# Fitting an antibody to the surface of mdt-20

The surface covered by this antibody Fv took in the C-terminal helix and tail of its target, along with neighbouring loops and strands. That target was Mediator of RNA polymerase II transcription subunit 20 (mdt-20) from Caenorhabditis briggsae.

Target sequence: MGVSWVFEAEQTAKSVERILEGIGAELMGQFQVDVIPYNPATPSTDYATNIVMHHSKCPQSTFSICPKTDFRVSPKAVCDRGFDLILGKLAGGLVIDNAGKIEINGNEYNIHSDWTVRVGTATQGTTVKGVVVEVEYDPTVIIVQCREMMAEFIKQVFNKYHETQPEIFKITEKPERYSTLDTMWQYLQIAAKLRKKT

Starting design: VH: EVQLVQSGAEVKKPGATVKISCKVSGYTFTDYYMHWVQQAPGKGLEWMGWVDPEDGETDVAEKFQGRVTITADTSTDTAYMELSSLRSEDTAVYYCATDLYYWGSYFDYWGQGTTVTVSS VL: DIQMTQSPSSLSASVGDRVTITCKASQSISSYVDWYQQKPGKAPKLLIYAASSLQSGVPSRFSGSGSGTDFTFTISSLQPEDIATYYCQQSYSTPYTFGGGTKVEIK

Nothing was measured in a lab: the structures were computed, and each effect was judged from the modelled interface.

Antibody residues are marked VH or VL, and unmarked residues belong to the target. Numbering runs sequentially along each chain. Each variant was built on, and compared with, the best design so far.

## Variant 1

VH His35→Asn + VL Ser91→Asp left predicted binding as poor as before. Neither this variant nor the starting design could be placed reliably on the target, so there were no contacts to interpret.

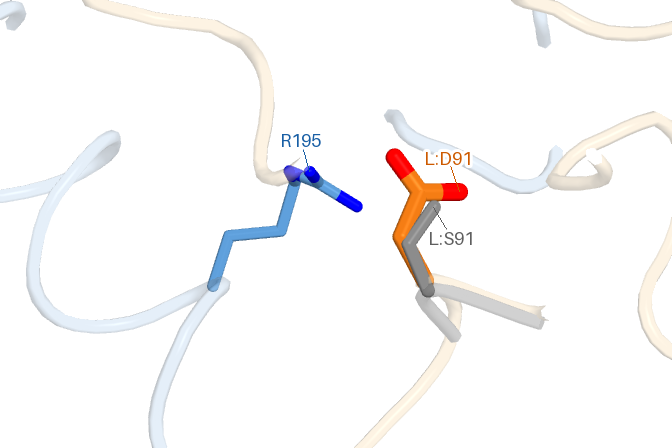
VL Ser91→Asp near Arg195, with the old binder laid onto the new pose, the old side chain gray, the new one orange and the target blue. The close-ups each come from a single predicted structure, whose polar contacts are dashed; the text counts only contacts that most of the models share.

## Variant 2

VH Val60→Tyr + VH Ser105→Glu made little difference to predicted affinity. With these framework and CDR-H3 changes the binding position remained uncertain, and the starting design stayed.

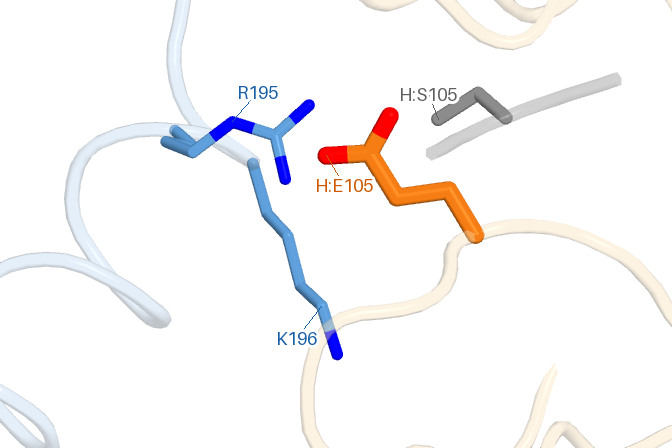
VH Ser105→Glu with Arg195 and Lys196.

## Variant 3

VH Thr98→Arg + VH Tyr102→Phe was predicted to bind far more tightly, and both CDR-H3 substitutions were kept. A defined complex emerged, with VH Phe102 against Pro67, Leu188 and Ala192, a nonpolar patch suited to an aromatic ring. VH Arg98 made no stable target contact but may have shaped the loop, so the credit could not be divided.

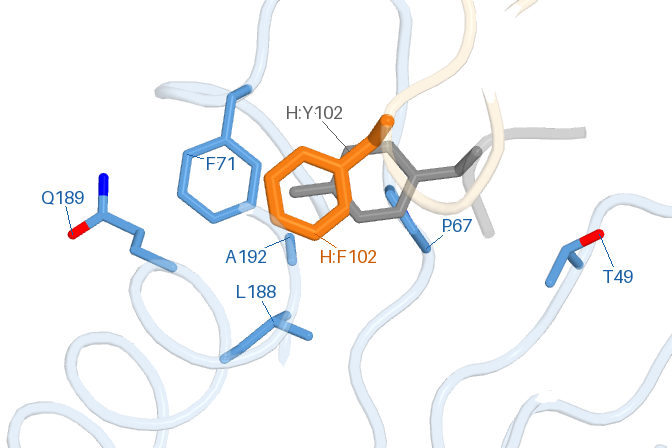
VH Tyr102→Phe with Pro67, Leu188, Gln189 and Ala192.

## Variant 4

With VH His35→Asn + VL Ala50→Asp, predicted affinity decreased. Neither position consistently touched the target before or after, suggesting an indirect effect. Although some packing appeared elsewhere, VH Trp103 lost its contact with Ile102 and its hydrogen bonds to Gly100 and Arg195.

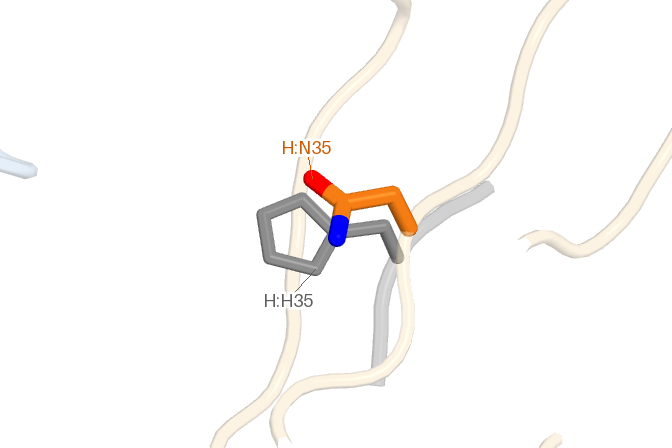
VH His35→Asn, with no target residue near enough to draw.

## Variant 5

VH Glu57→Arg + VH Asp99→Gln + VH Trp103→Gln + VH Ser105→Glu + VL Tyr32→Leu was predicted to diminish binding severely, leaving no reliable complex.

Previously, VH Glu57 had formed salt bridges with Lys193 and Lys197, and VH Asp99 with Lys196. VH Trp103 had nestled among Val35, Pro37, Ile51 and the C-terminal helix, while VH Ser105 and VL Tyr32 had hydrogen-bonded to Lys196 and Asp97, respectively. Removing both charge pairs and aromatic packing probably cost too much.

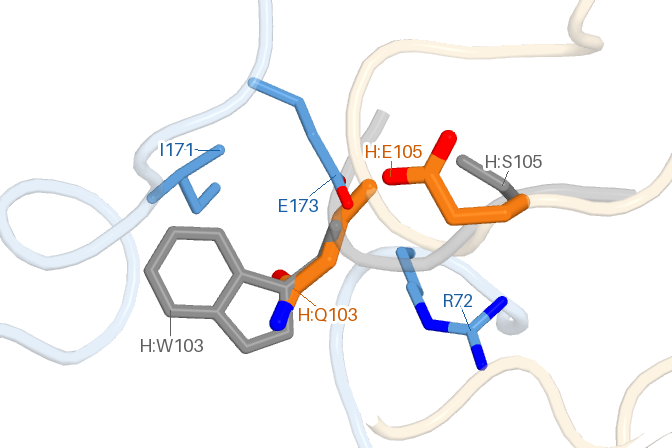
VH Trp103→Gln + VH Ser105→Glu with Arg72, Ile171 and Glu173, the old binder laid onto the new pose.

## Variant 6

Predicted affinity fell steeply with VH Asp59→Thr + VH Asp99→Gln + VL Tyr32→Gln + VL Ser52→Phe + VL Tyr92→Phe. The antibody again had no dependable placement.

VH Asp59 had hydrogen-bonded to Thr198, VL Ser52 had rested on Pro43, and the VL tyrosines had engaged Asp97, Ala99 and Gln124. Both this variant and the previous one removed the VH Asp99 salt bridge, making it a suspect, though an unproven one.

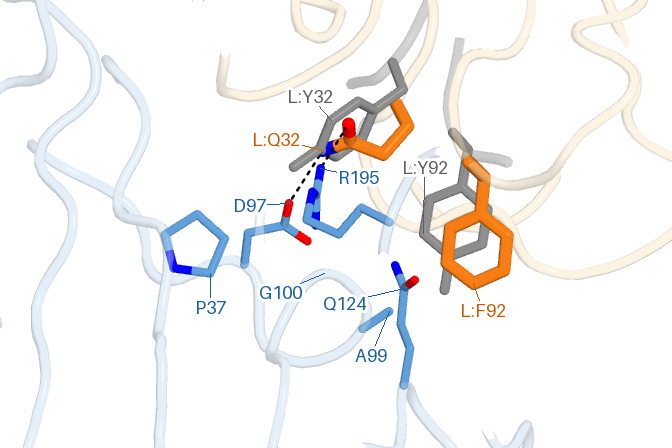
VL Tyr92→Phe + VL Tyr32→Gln with Asp97, Ala99, Gln124 and Arg195.

## Variant 7

VH Glu54→Arg + VH Phe102→Tyr + VH Gly104→His + VH Ser105→Asp + VL Ser93→Asp was predicted to boost binding, and the set was carried forward.

VH Asp105 replaced serine's hydrogen bond with salt bridges to Arg195 and Lys196, and VL Asp93 newly paired with Lys129. VH Tyr102 kept the ring packing and added hydrogen bonds to Gln189 and the Lys68 backbone. These gains plausibly outweighed placing VH Arg54 near the like-charged Lys193. VH His104 only grazed the target.

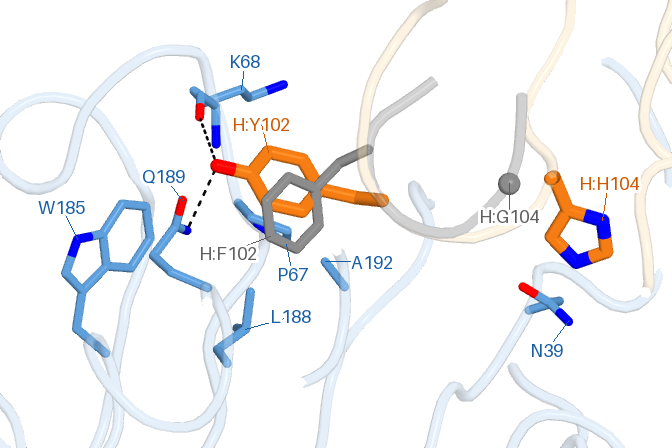
VH Phe102→Tyr + VH Gly104→His with Asn39, Pro67, Lys68 and Gln189.

## Variant 8

VH Asp31→Tyr + VH His35→Asn + VH Val60→Tyr + VH Leu100→Arg + VH His104→Ser was predicted to bind better and became the best design so far.

In CDR-H1, VH Tyr31 still lay against Thr69 and added a hydrogen bond to Asp70. The other new residues touched the target lightly at most. Elsewhere, VL Tyr49 met Tyr47 and VL Tyr96 bonded to Lys196, while VL Tyr32 lost some packing. No single contact clearly explained the gain.

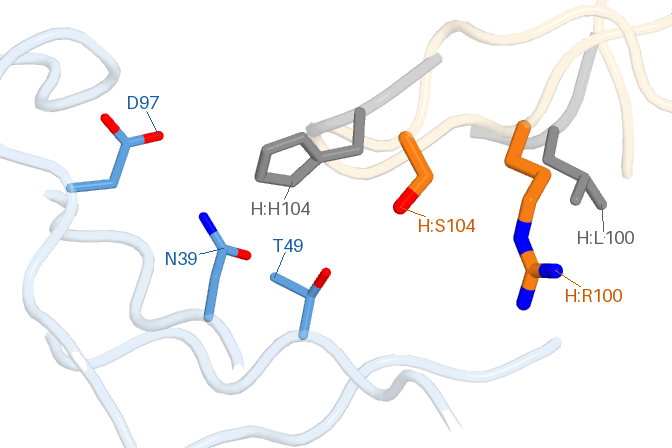
VH His104→Ser + VH Leu100→Arg with Asn39, Thr49 and Asp97.

## Variant 9

After VH Tyr31→Asp + VH Tyr101→Pro + VH Asp105→Glu, predicted affinity was about the same, and the set was not kept. The Asp70 hydrogen bond disappeared, as did the faint contacts of VH Tyr101. The longer VH Glu105 paired with Arg195 but not Lys196, suggesting some latitude there.

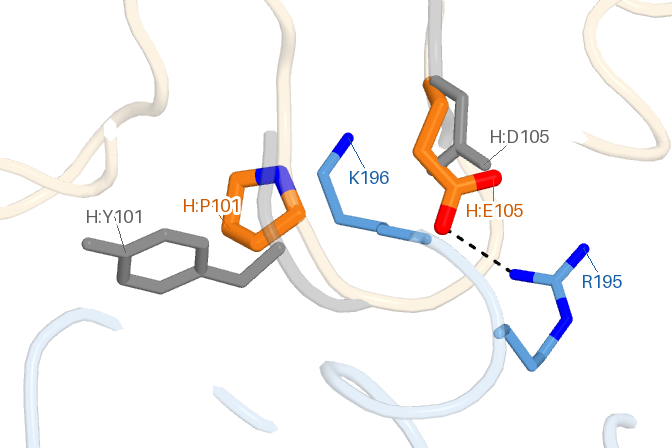
VH Asp105→Glu + VH Tyr101→Pro with Arg195 and Lys196.

## Variant 10

VH Asp105→Tyr + VL Ser53→Tyr was predicted to bind about equally well and was set aside. VH Tyr105 exchanged salt bridges for packing along Arg195 and Lys196, whose long side chains can support a ring. VL Tyr53 turned glancing contacts with Pro43 and Tyr47 into firmer ones, but hydrogen bonds to the Lys196 and Thr198 backbones were lost elsewhere. Gains and losses may have cancelled.

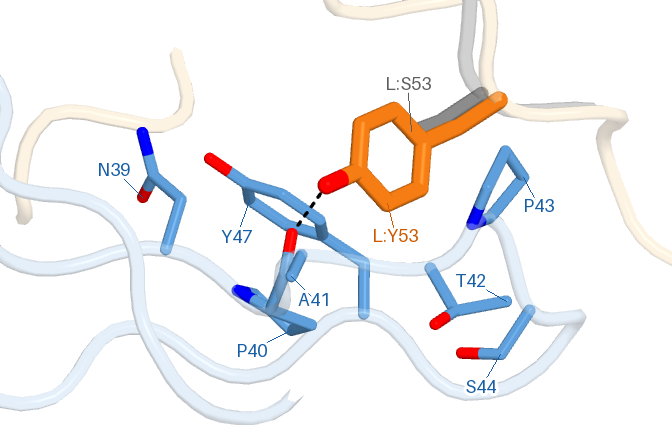
VL Ser53→Tyr with Pro40, Pro43 and Tyr47.

## Variant 11

VH Tyr31→Asp + VH Tyr101→Thr hardly moved predicted affinity, so neither was adopted. VH Asp31 hydrogen-bonded to Thr69 in place of Asp70. VH Thr101 merely brushed Ala192, much as tyrosine had, so that ring seemed dispensable.

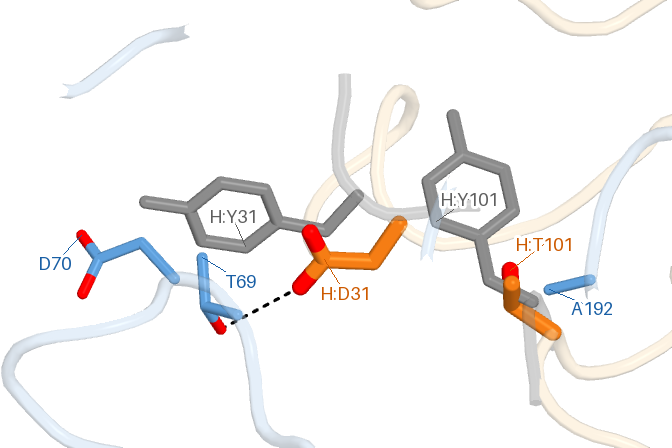
VH Tyr31→Asp + VH Tyr101→Thr with Thr69, Asp70 and Ala192.

## Variant 12

With VH Tyr31→Asp + VL Val33→Leu + VL Asp34→Asn, predicted binding held level and the best design so far stood. VH Asp31 again swapped the Asp70 hydrogen bond for one to Thr69. Neither CDR-L1 position had a lasting target contact before or after.

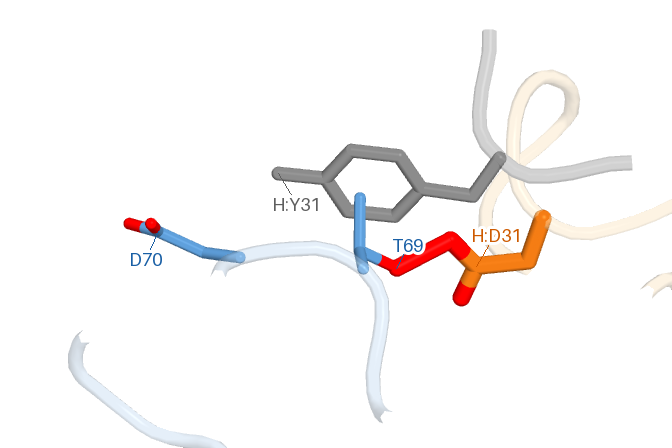
VH Tyr31→Asp with Thr69 and Asp70.

## Variant 13

VH Glu57→Tyr + VH Asp59→Tyr + VH Tyr101→Phe probably decreased predicted affinity. The new CDR-H2 rings leaned on Lys197 and Thr198, and VH Phe101 gained packing against Ala192 and Lys193. However, the acids' salt bridges to Lys193 and Lys197 and hydrogen bonds to Thr198 vanished. This lysine-rich stretch may have preferred complementary charge to extra bulk.

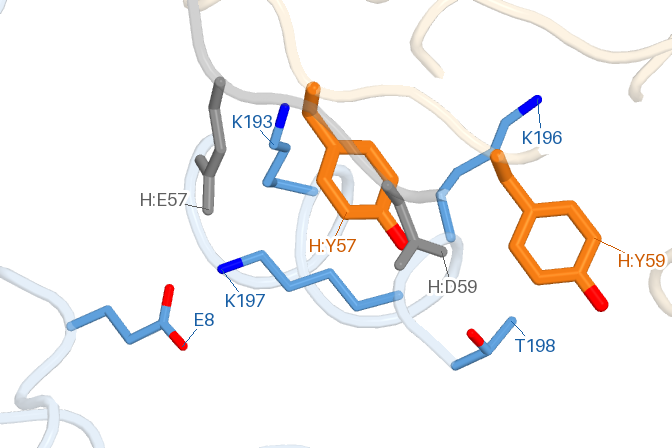
VH Glu57→Tyr + VH Asp59→Tyr with Lys193, Lys197 and Thr198.

## Variant 14

VH Tyr31→Asp + VH Tyr101→Pro + VH Ser104→Asn was predicted to bind slightly more tightly, and all three were kept. Where serine had only skimmed Thr49, the longer VH Asn104 hydrogen-bonded to Asn39 and Tyr47 and lay against the latter. That reach may have helped, although the substitution was not tested alone and VH Arg100 also gained contacts.

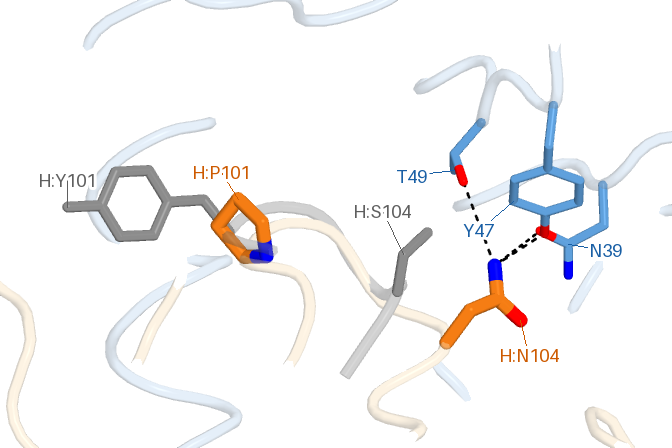
VH Ser104→Asn + VH Tyr101→Pro with Asn39, Tyr47 and Thr49.

## Variant 15

VH Trp103→Tyr + VL Tyr92→Trp was predicted to bind far worse, with no trustworthy complex remaining. VH Trp103 had filled a largely hydrophobic pocket and hydrogen-bonded to the Gly100 backbone, a combination that tyrosine's smaller ring might not reproduce. VL Tyr92 had contacted Ala99 and Gln124, so this variant alone could not assign the blame.

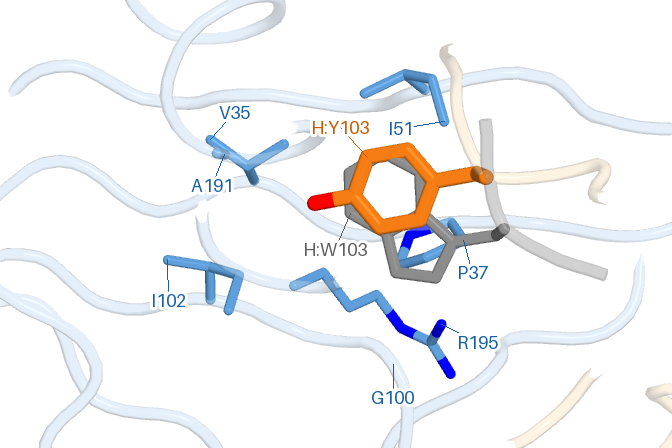
VH Trp103→Tyr with Val35, Pro37, Ile51 and Gly100.

## Variant 16

On its own, VH Asn104→Tyr was predicted to diminish binding. Tyrosine kept a hydrogen bond to Asn39 and reached Asp97 and Thr49, but gave up Tyr47. Packing by the CDR-H2 acids against Lys193 and Lys197 also lessened, suggesting that the bulky ring shifted the wider interface.

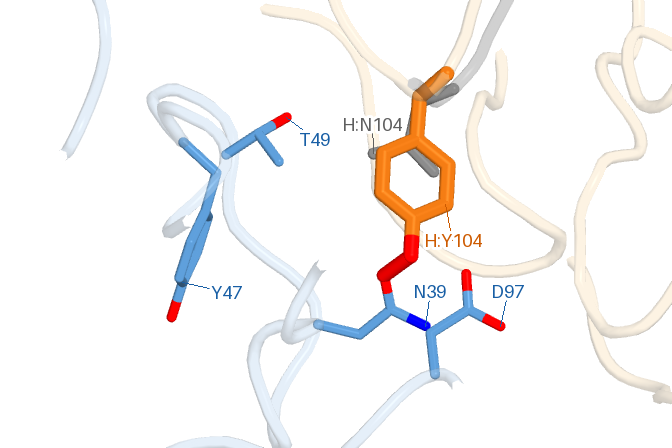
VH Asn104→Tyr with Asn39, Tyr47, Thr49 and Asp97.

## Variant 17

The variant carrying VH Asp31→Leu + VL Tyr32→Lys was predicted to bind more weakly. VH Leu31 touched Thr69 but lost the hydrogen bond, while VL Lys32 replaced tyrosine's packing and hydrogen bond at Asp97 with a salt bridge. Charge pairing perhaps failed to repay those losses.

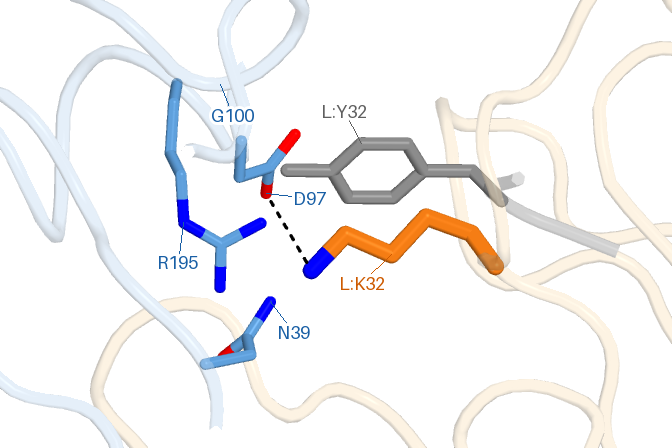
VL Tyr32→Lys with Asp97, Gly100 and Arg195.

## Variant 18

Predicted affinity was essentially unchanged by VH Asn104→Ser + VL Tyr92→Trp, and the pair was not retained. VH Ser104 bonded to Thr49 instead of Asn39 and Tyr47. VL Trp92 lost tyrosine's hydrogen bonds but still covered Ala99 and Gln124. Its tolerance here pointed to the loss of VH Trp103 as the likely cause of variant 15's collapse.

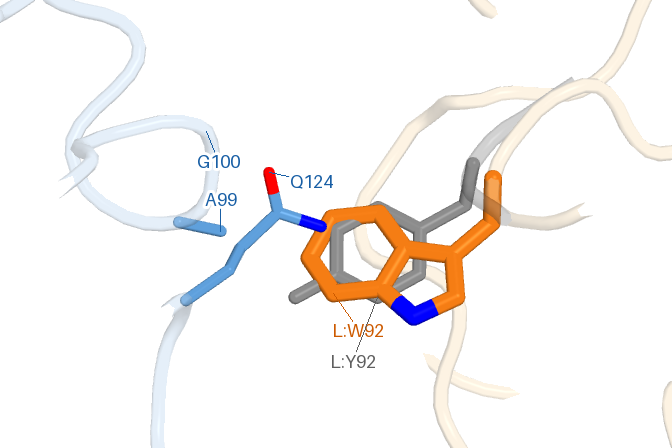
VL Tyr92→Trp with Ala99, Gly100 and Gln124.

## Variant 19

With VH Asn104→Ser + VH Tyr106→Trp, predicted affinity increased, and both were kept. VH Tyr106 had made no persistent contact, whereas the larger tryptophan reached Tyr47. VH Ser104 gave up asparagine's hydrogen bonds but may have left room for this aromatic pairing.

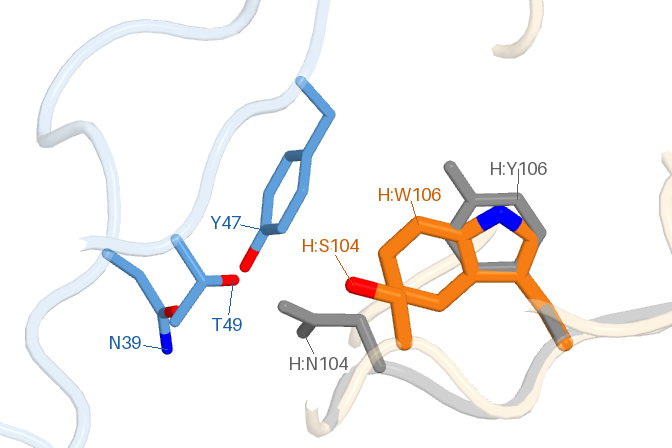
VH Asn104→Ser + VH Tyr106→Trp with Asn39, Tyr47 and Thr49.

## What the predictions favored

Variant 19 was the best design overall, predicted to bind far more tightly than the start. It carried VH His35→Asn + VH Glu54→Arg + VH Val60→Tyr + VH Thr98→Arg + VH Leu100→Arg + VH Tyr101→Pro + VH Gly104→Ser + VH Ser105→Asp + VH Tyr106→Trp + VL Ser93→Asp.

Final design: VH: EVQLVQSGAEVKKPGATVKISCKVSGYTFTDYYMNWVQQAPGKGLEWMGWVDPRDGETDYAEKFQGRVTITADTSTDTAYMELSSLRSEDTAVYYCARDRPYWSDWFDYWGQGTTVTVSS VL: DIQMTQSPSSLSASVGDRVTITCKASQSISSYVDWYQQKPGKAPKLLIYAASSLQSGVPSRFSGSGSGTDFTFTISSLQPEDIATYYCQQSYDTPYTFGGGTKVEIK

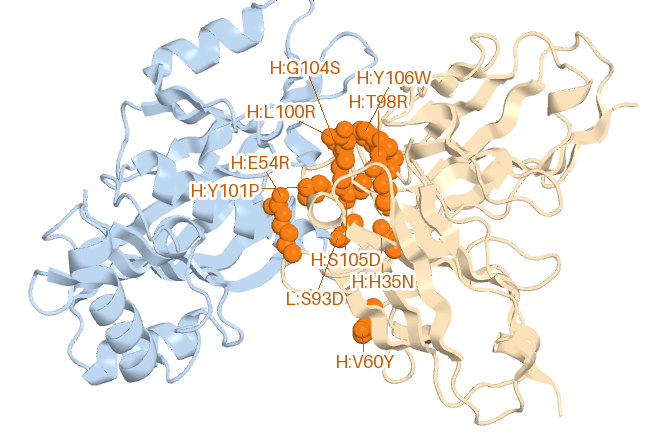
The whole final complex, with the target pale blue, the binder pale orange and side chains that differ from the start as orange spheres.

The predictions favored an aromatic CDR-H3: VH Trp103 in the pocket by Val35, Pro37 and Ile51, tyrosine or phenylalanine at VH 102 against Pro67 and Ala192, and VH Trp106 on Tyr47, paired with a small VH Ser104.

Around that core, they favored acids facing the basic stretch from Lys193 to Lys197: VH Asp52, VH Asp55, VH Glu57, VH Asp59, VH Asp99 and VH Asp105, though the last position also tolerated glutamate or tyrosine. The light chain contributed VL Tyr32 at Asp97, an aromatic ring at VL 92 over Ala99, and VL Asp93 opposite Lys129. VH 31 and VH 101 were more forgiving.

The predictions argued against tyrosine at VH 104 and, on the evidence of combined substitutions, against shrinking VH Trp103, removing the ring of VL Tyr32, or stripping away the acids at VH 57, VH 59 and VH 99.